The surface this binder covers is a greasy strip of leucines and aromatics with lysines along its edges, so a good partner has to be oily in the middle and choosy about charge at the rim. It belongs to an archaeal ArnR1-like winged helix-turn-helix domain, a fold best known for binding DNA. Every structure and every binding outcome below is computed; nobody has measured any of them.

Target: MTRDRRSKLDLYADILEAIKEKSRKTHIVYKANLNFKRCEDYLQELKDNGLIKVKAHSPLQWDVTEKGKEFLEKYDQLRDLLPR
Starting binder: SEELVEEARLQIAALREAGRDLERLRAFLDIVEEFLNDVEDSPELVKVLIREFIRILRRIIRQLEASGDDSPEARRVIRELRRAIRRLERRLAQ

Backbone model:
């Protein structure tokens, strides 16, 4: 995959992986290579689609839901088939 | 003749590679269907996935056309890719 412009699917997967590593927004921004505003927008989208949930509020932390884990599993399966 | 044996080996290798490509395509499309079914209660996520899947399939078609492979098997793979794109486009319109 080119890194110049990620698809929304790739961005979702990158954010989900970053949350699994550490749940705070500043870590997610660094690992997903986003600015703060775009990260907030994507986190809201992922939450609205049920892929993540709020883990804690002080400080704000995120967790990947079971639906989000299944999403990432399917993403990885598809990625494994695409190198052709 | 030794030349005829070698030519047969090359043809057998090409047929096996084409078979693997079609098998991988079918496995890919099966997982796409499962993925869409898993998220069907999230209409906006379904649309995101369908648009991305169409983009991926079109990219594969472009790569196959650019490779210069004009074999019957390559043409079959392209036809199956185009059919899958049409199915996804119809689902996106719903």
């Amino acid at each position: 995959m080119t890194r110049d412009r990620r698809s929304k699917l790739d961005l979702y997967a990158d954010i989900l992986e970053a949350i699994k590593e550490k749940s705070r927004k500043t870590h997610i921004v660094y690992k997903a290579n986003l600015n703060f505003k775009r990260c907030e927008d994507y986190l809201q989208e992922l939450k609205d689609n049920g892929l993540i949930k709020v883990k804690a509020h002080s400080p704000l932390q995120w967790d990947v839901t079971e639906k989000g884990k299944e999403f990432l599993e399917k993403y990885d399966q598809l990625r494994d088939l695409l190198p052709r | 003749s030794e030349e005829l044996v070698e030519e047969a080996r090359l043809q057998i290798a090409a047929l096996r590679e084409a078979g693997r490509d079609l098998e991988r395509l079918r496995a890919f499309l099966d997982i796409v269907e499962e993925f869409l079914n898993d998220v069907e209660d999230s209409p906006e996520l379904v649309k995101v996935l369908i648009r991305e899947f169409i983009r991926i399939l079109r990219r594969i078609i472009r790569q196959l056309e650019a490779s210069g492979d004009d074999s019957p098997e390559a043409r079959r793979v392209i036809r199956e890719l185009r059919r899958a794109i049409r199915r996804l486009e119809r689902r996106l319109a719903q």

On the target, the strip includes L9, Y12, F71, L78 and L81, with K8, K67 and K74 close by. The binder, a 94-residue minibinder, lays two helices on it. Helix 2 brings F28, I31, F35 and D38; helix 3 brings L45, V48, L49, E52, F53 and I56. Mutations come in pairs, and each candidate is compared with the parent sequence, meaning the best design so far.

The first candidate carries R55T and I56V, both on helix 3. R55 only brushes the target's S7, while I56 rests against L82. Against the parent sequence, this candidate is predicted to lose on affinity by a wide margin, so the parent stays. T55 reaches nothing steadily and V56 just grazes L82. Those are small losses, and they don't explain so large a drop.

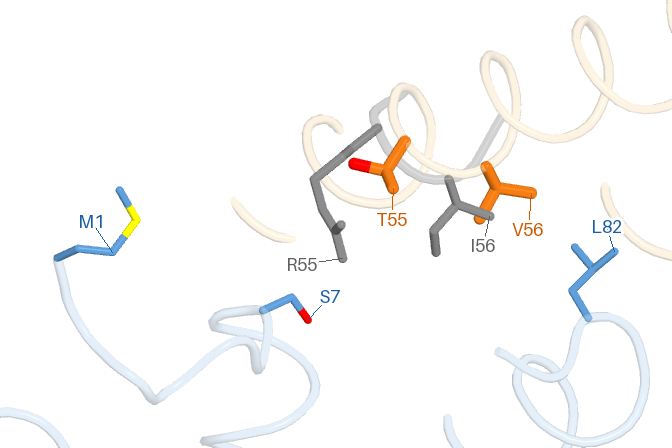
R55T and I56V near the target's M1, S7 and L82, with old side chains gray, new ones orange and target residues blue. Throughout, dashed lines are the polar contacts of just the one model drawn; only those that persist from model to model count as bonds in the text.

Next come F28L on helix 2 and L49A on helix 3. F28 covers the target's L78, L81 and L82; L49 sits against F71. Per the model, binding moves sharply downward, and the parent is kept. The new side chains have no reliable placement. Both mutations trim oily bulk, which may be the problem, but the pair can't say which matters more.

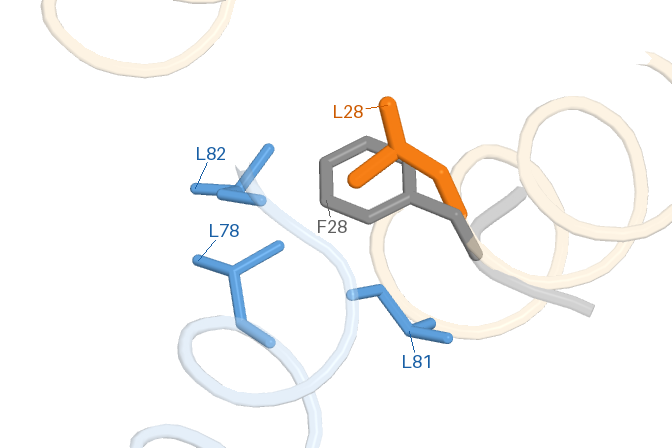
F28L beside the target's L78, L81 and L82.

I31W and Q63Y follow. I31 lies over the target's Q77 and L78, while Q63 has no steady contact. Following these mutations, the binder is predicted to bind far less tightly, so neither is kept. The model can't place either ring with confidence. Tryptophan is much larger than isoleucine and may not fit, though Q63Y could share the blame.

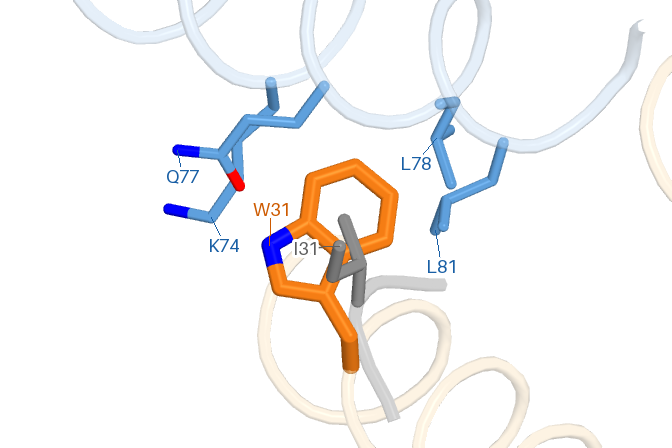
I31W laid onto the earlier design's pose, near the target's K74, Q77, L78 and L81.

Now F35M and D38L, neighbors on helix 2. F35 covers the target's F71, K74 and L78, and D38 forms a salt bridge with K74. Seemingly, this candidate's affinity is higher than the parent's, and both mutations carry forward. M35 touches F71, K74 and Y75, and L38 lies on K67, E70 and F71. The binder's E34 picks up the salt bridge to K74, while D41 loses its own to K67. A likely reading is that L38 adds oily contact while E34 still answers the lysine.

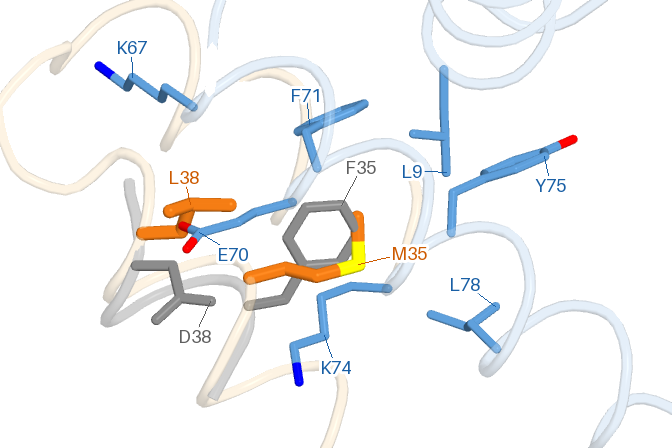
F35M and D38L against the target's L9, K67, E70, F71, K74, Y75 and L78.

L38A then tests that new leucine, alongside Q63W. L38 covers the target's K67, E70 and F71; Q63 merely skims P83 and R84. Against the parent sequence, the candidate is predicted to lose on affinity, and the parent stands. A38 barely reaches K67 and E70 and misses F71, while W63 finds no steady partner. Alanine is probably too short here, even though D41 regains its salt bridge to K67.

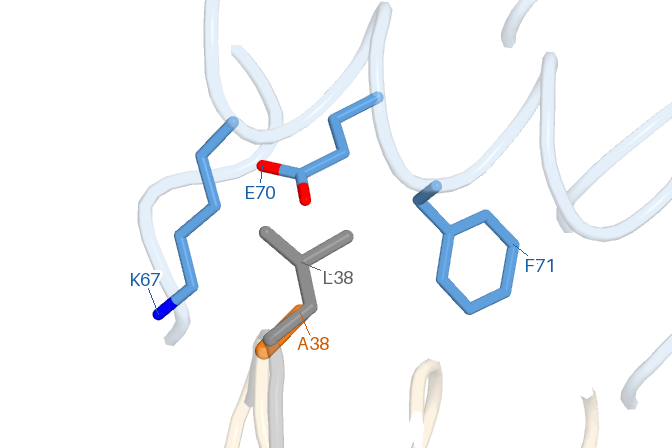
L38A beside the target's K67, E70 and F71.

L38R comes with I56E. The leucine has the same three neighbors as before, and I56 rests on the target's L82. Per the model, binding moves steeply downward, so the parent is retained. Neither new side chain has a dependable position. Arginine would put positive charge near K67 and K74, and glutamate would put a charge beside a leucine; either could hurt.

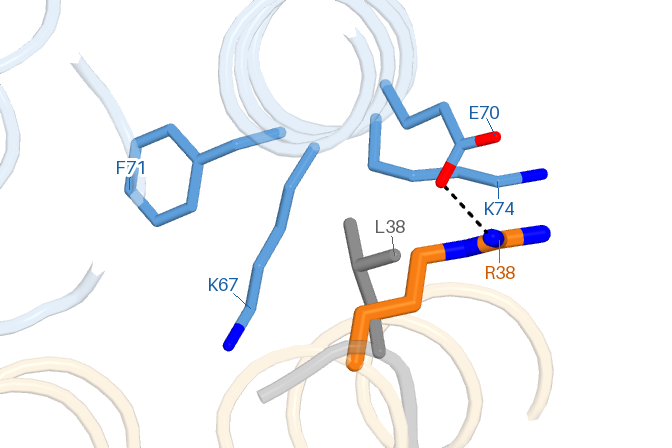
L38R near the target's K67, E70, F71 and K74.

V32A and E52G are next. V32 only grazes the target's L78, and E52 lies along S7 and L9. Following these mutations, the binder is predicted to bind more tightly than the parent, and both are kept. A32 still grazes L78, and G52 hardly meets S7 or L9. Meanwhile the binder's V48 gains L9 and Y12, and D41 regains K67. Perhaps losing the charged side chain at 52 lets V48 settle on the oily surface, but the pair isn't separated.

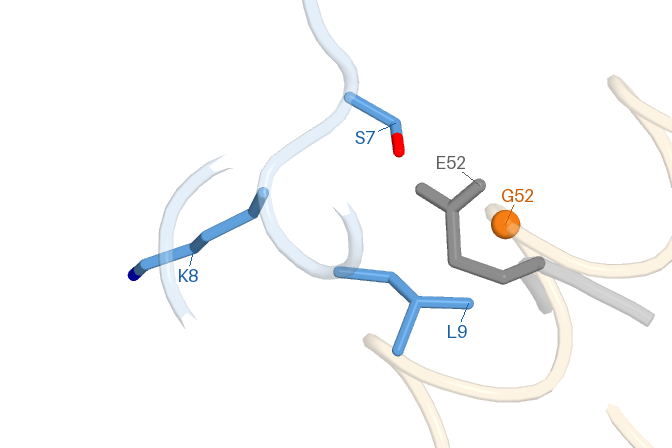
E52G beside the target's S7, K8 and L9.

D21S and D69E both sit in binder loops, and neither aspartate touches the target steadily. Seemingly, affinity is about the same as the parent's, so the parent stays. S21 and E69 don't make steady contact either, which fits the flat result.

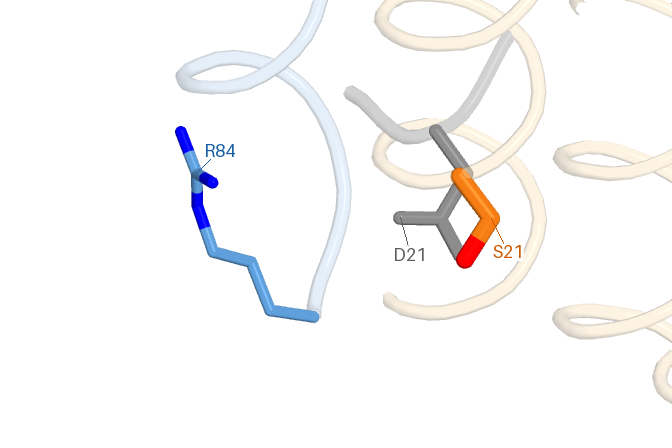
D21S, with the target's R84 drawn.

E34D keeps the acid but shortens it, and I56Q swaps oil for a polar side chain. E34 has its salt bridge to the target's K74, and I56 rests on L82. Against the parent sequence, this candidate roughly ties on predicted affinity and isn't adopted. D34 holds the salt bridge, while Q56 only skims L82. Keeping the negative charge opposite K74 is probably what matters at 34.

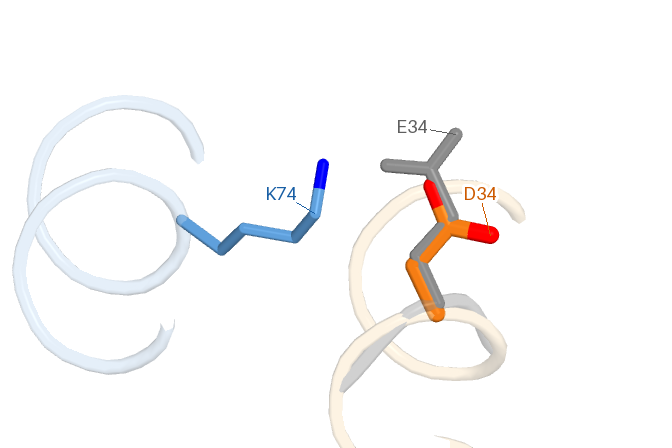
E34D facing the target's K74.

L38T is paired with L45H. L38 covers the target's K67, E70 and F71; L45, at the start of helix 3, sits among Y12, N49 and L51. Per the model, binding drops heavily, and the parent remains. The model gives neither replacement a trustworthy pose. Both are more polar than leucine, a plausible handicap on an oily patch.

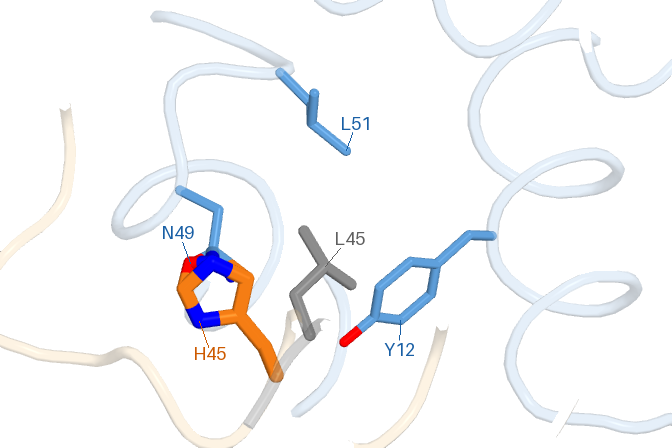
L45H among the target's Y12, N49 and L51.

L49R and R59W both fall on helix 3. L49 nestles against the target's L9 and F71, while R59 sits near R79, positive facing positive. Following these mutations, the binder is predicted to bind far less tightly, so the parent holds. No new contacts can be read with confidence. A charged arginine in L49's oily spot is the likelier culprit, though R59W isn't cleared.

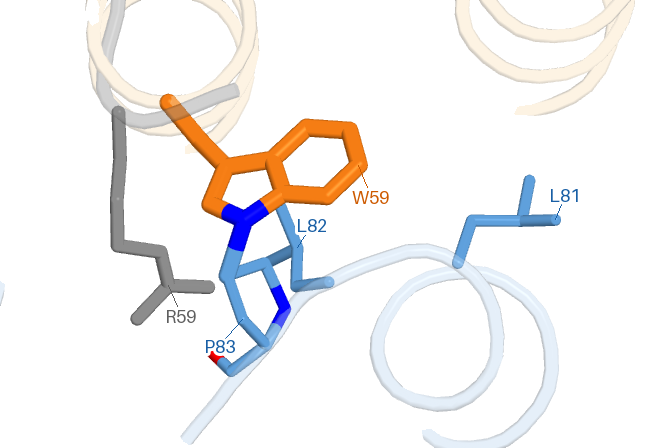
R59W near the target's L81, L82 and P83.

M35V and R59L come next. M35 reaches the target's F71, K74 and Y75, and R59 is still close to R79. Seemingly, affinity is far lower than the parent's, and neither mutation is kept. V35 loses Y75, L59 touches nothing steadily, and V48 lets go of L9 and Y12. Valine's shorter reach may contribute.

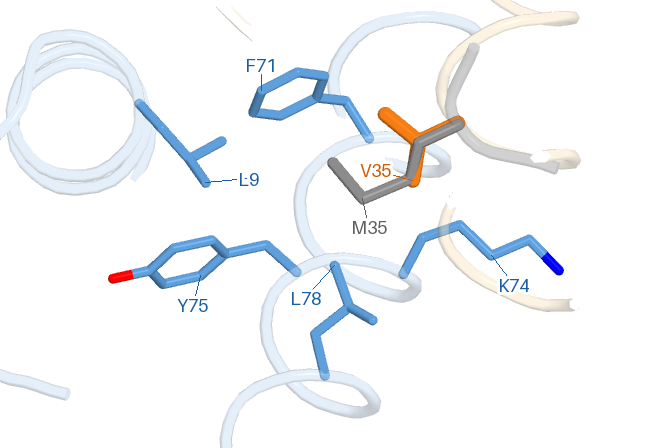
M35V beside the target's L9, F71, K74, Y75 and L78.

I56V returns, this time with E17Q on helix 1. I56 rests on the target's L82, and E17 touches nothing. Against the parent sequence, the candidate about ties on predicted affinity, so the parent stays. V56 only skims L82 and Q17 remains idle, but M35 gains L78. In this background, losing a little bulk at 56 seems affordable.

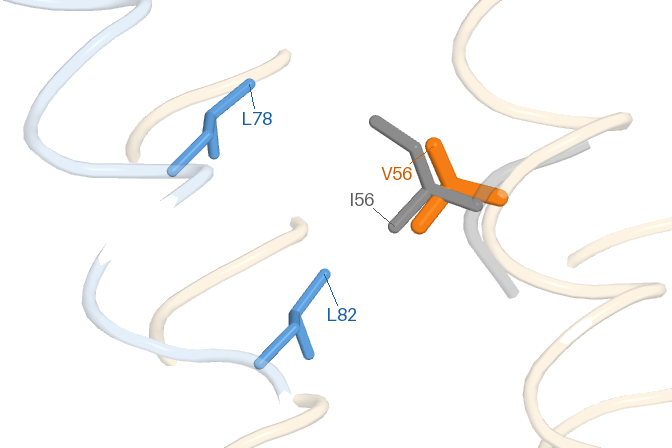
I56V near the target's L78 and L82.

R55T also returns, now with A32L. R55 hydrogen-bonds to the backbone of the target's R5 and lies on S7; A32 grazes L78. Per the model, binding moves neither up nor down to speak of, and the parent is kept. L32 sits firmly on L78 and T55 touches nothing steadily, so gains and losses may cancel.

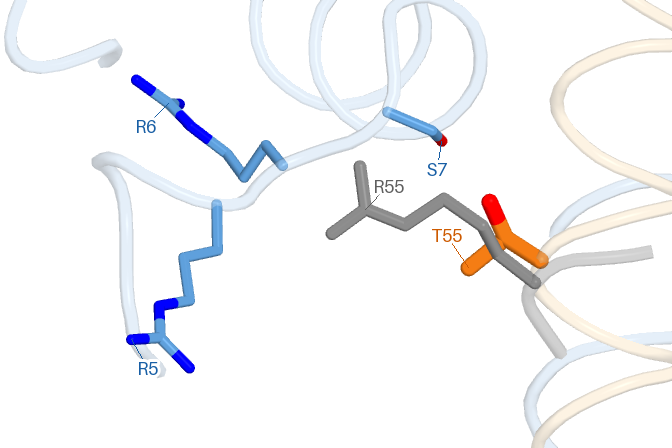
R55T near the target's R5, R6 and S7.

F28V and A32V work side by side on helix 2, the second restoring the original valine. F28 rests on the target's L78, and A32 grazes it. Following these mutations, the binder is predicted to bind more tightly than the parent, and both carry forward. V28 covers L78 and L81, V32 now sits on L78, and I56 and R59 gain L78 and L82 respectively. Two compact oily side chains may let the helices settle closer.

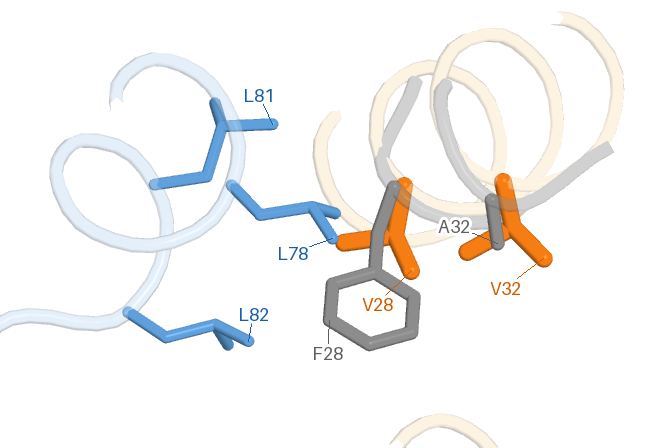
F28V and A32V against the target's L78, L81 and L82.

Last, V28M and L45Y. V28 covers the target's L78 and L81; L45 sits among Y12, N49 and L51. Seemingly, affinity is much lower than the parent's, so the parent survives. M28 adds L82 and Y45 keeps all three neighbors, yet A27 loses L81, V32 loses L78 and V39 loses F71. The added bulk may disturb the packing around it.

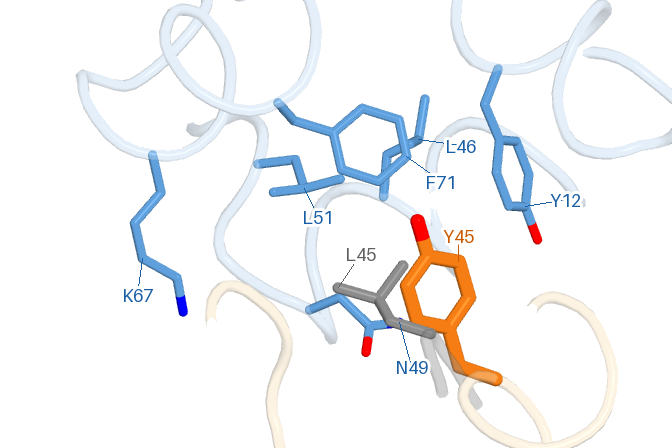
L45Y near the target's Y12, L46, N49, L51, K67 and F71.

The overall best is therefore the F28V/A32V candidate, predicted to bind far better than the starting design, from which it differs by F28V, F35M, D38L and E52G.

Final binder: SEELVEEARLQIAALREAGRDLERLRAVLDIVEEMLNLVEDSPELVKVLIRGFIRILRRIIRQLEASGDDSPEARRVIRELRRAIRRLERRLAQ

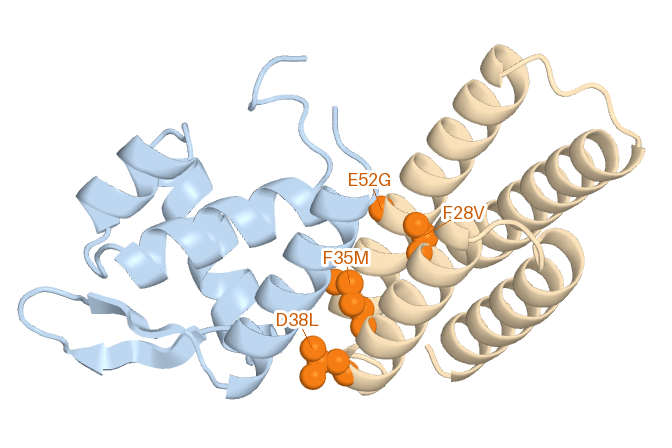
The whole final complex, target pale blue and binder pale orange, with side chains that differ from the start as orange spheres.

So what does this target want? The predictions favor an oily helix 2. Position 38 has the clearest pattern: leucine over K67, E70 and F71, with alanine, threonine and arginine all in losing pairs. Position 35 favors methionine, which reaches F71, K74, Y75 and L78. Positions 28 and 32 favor compact valines on L78, though 32 also tolerates alanine or leucine. Keep I31, and keep an acid at 34 to pair with K74; aspartate does about as well as glutamate.

On helix 3, keep leucine at 45, by Y12, N49 and L51, and at 49, near L9 and F71. V48 covers K8, L9 and Y12, and glycine at 52 is compatible with that. Position 56 tolerates valine or glutamine in the later background, but glutamate appears only in a failing pair. R55 looks replaceable later on, though not in the first pair. R59 is best left alone, as it ends up hydrogen-bonded to the backbone of L82 and P83.

Avoid positive charge beside the lysines, polar or charged side chains in the oily center, and extra bulk where the helices already fit. Most of these mutations were tested in pairs, so treat the single-position advice as leads, not proof.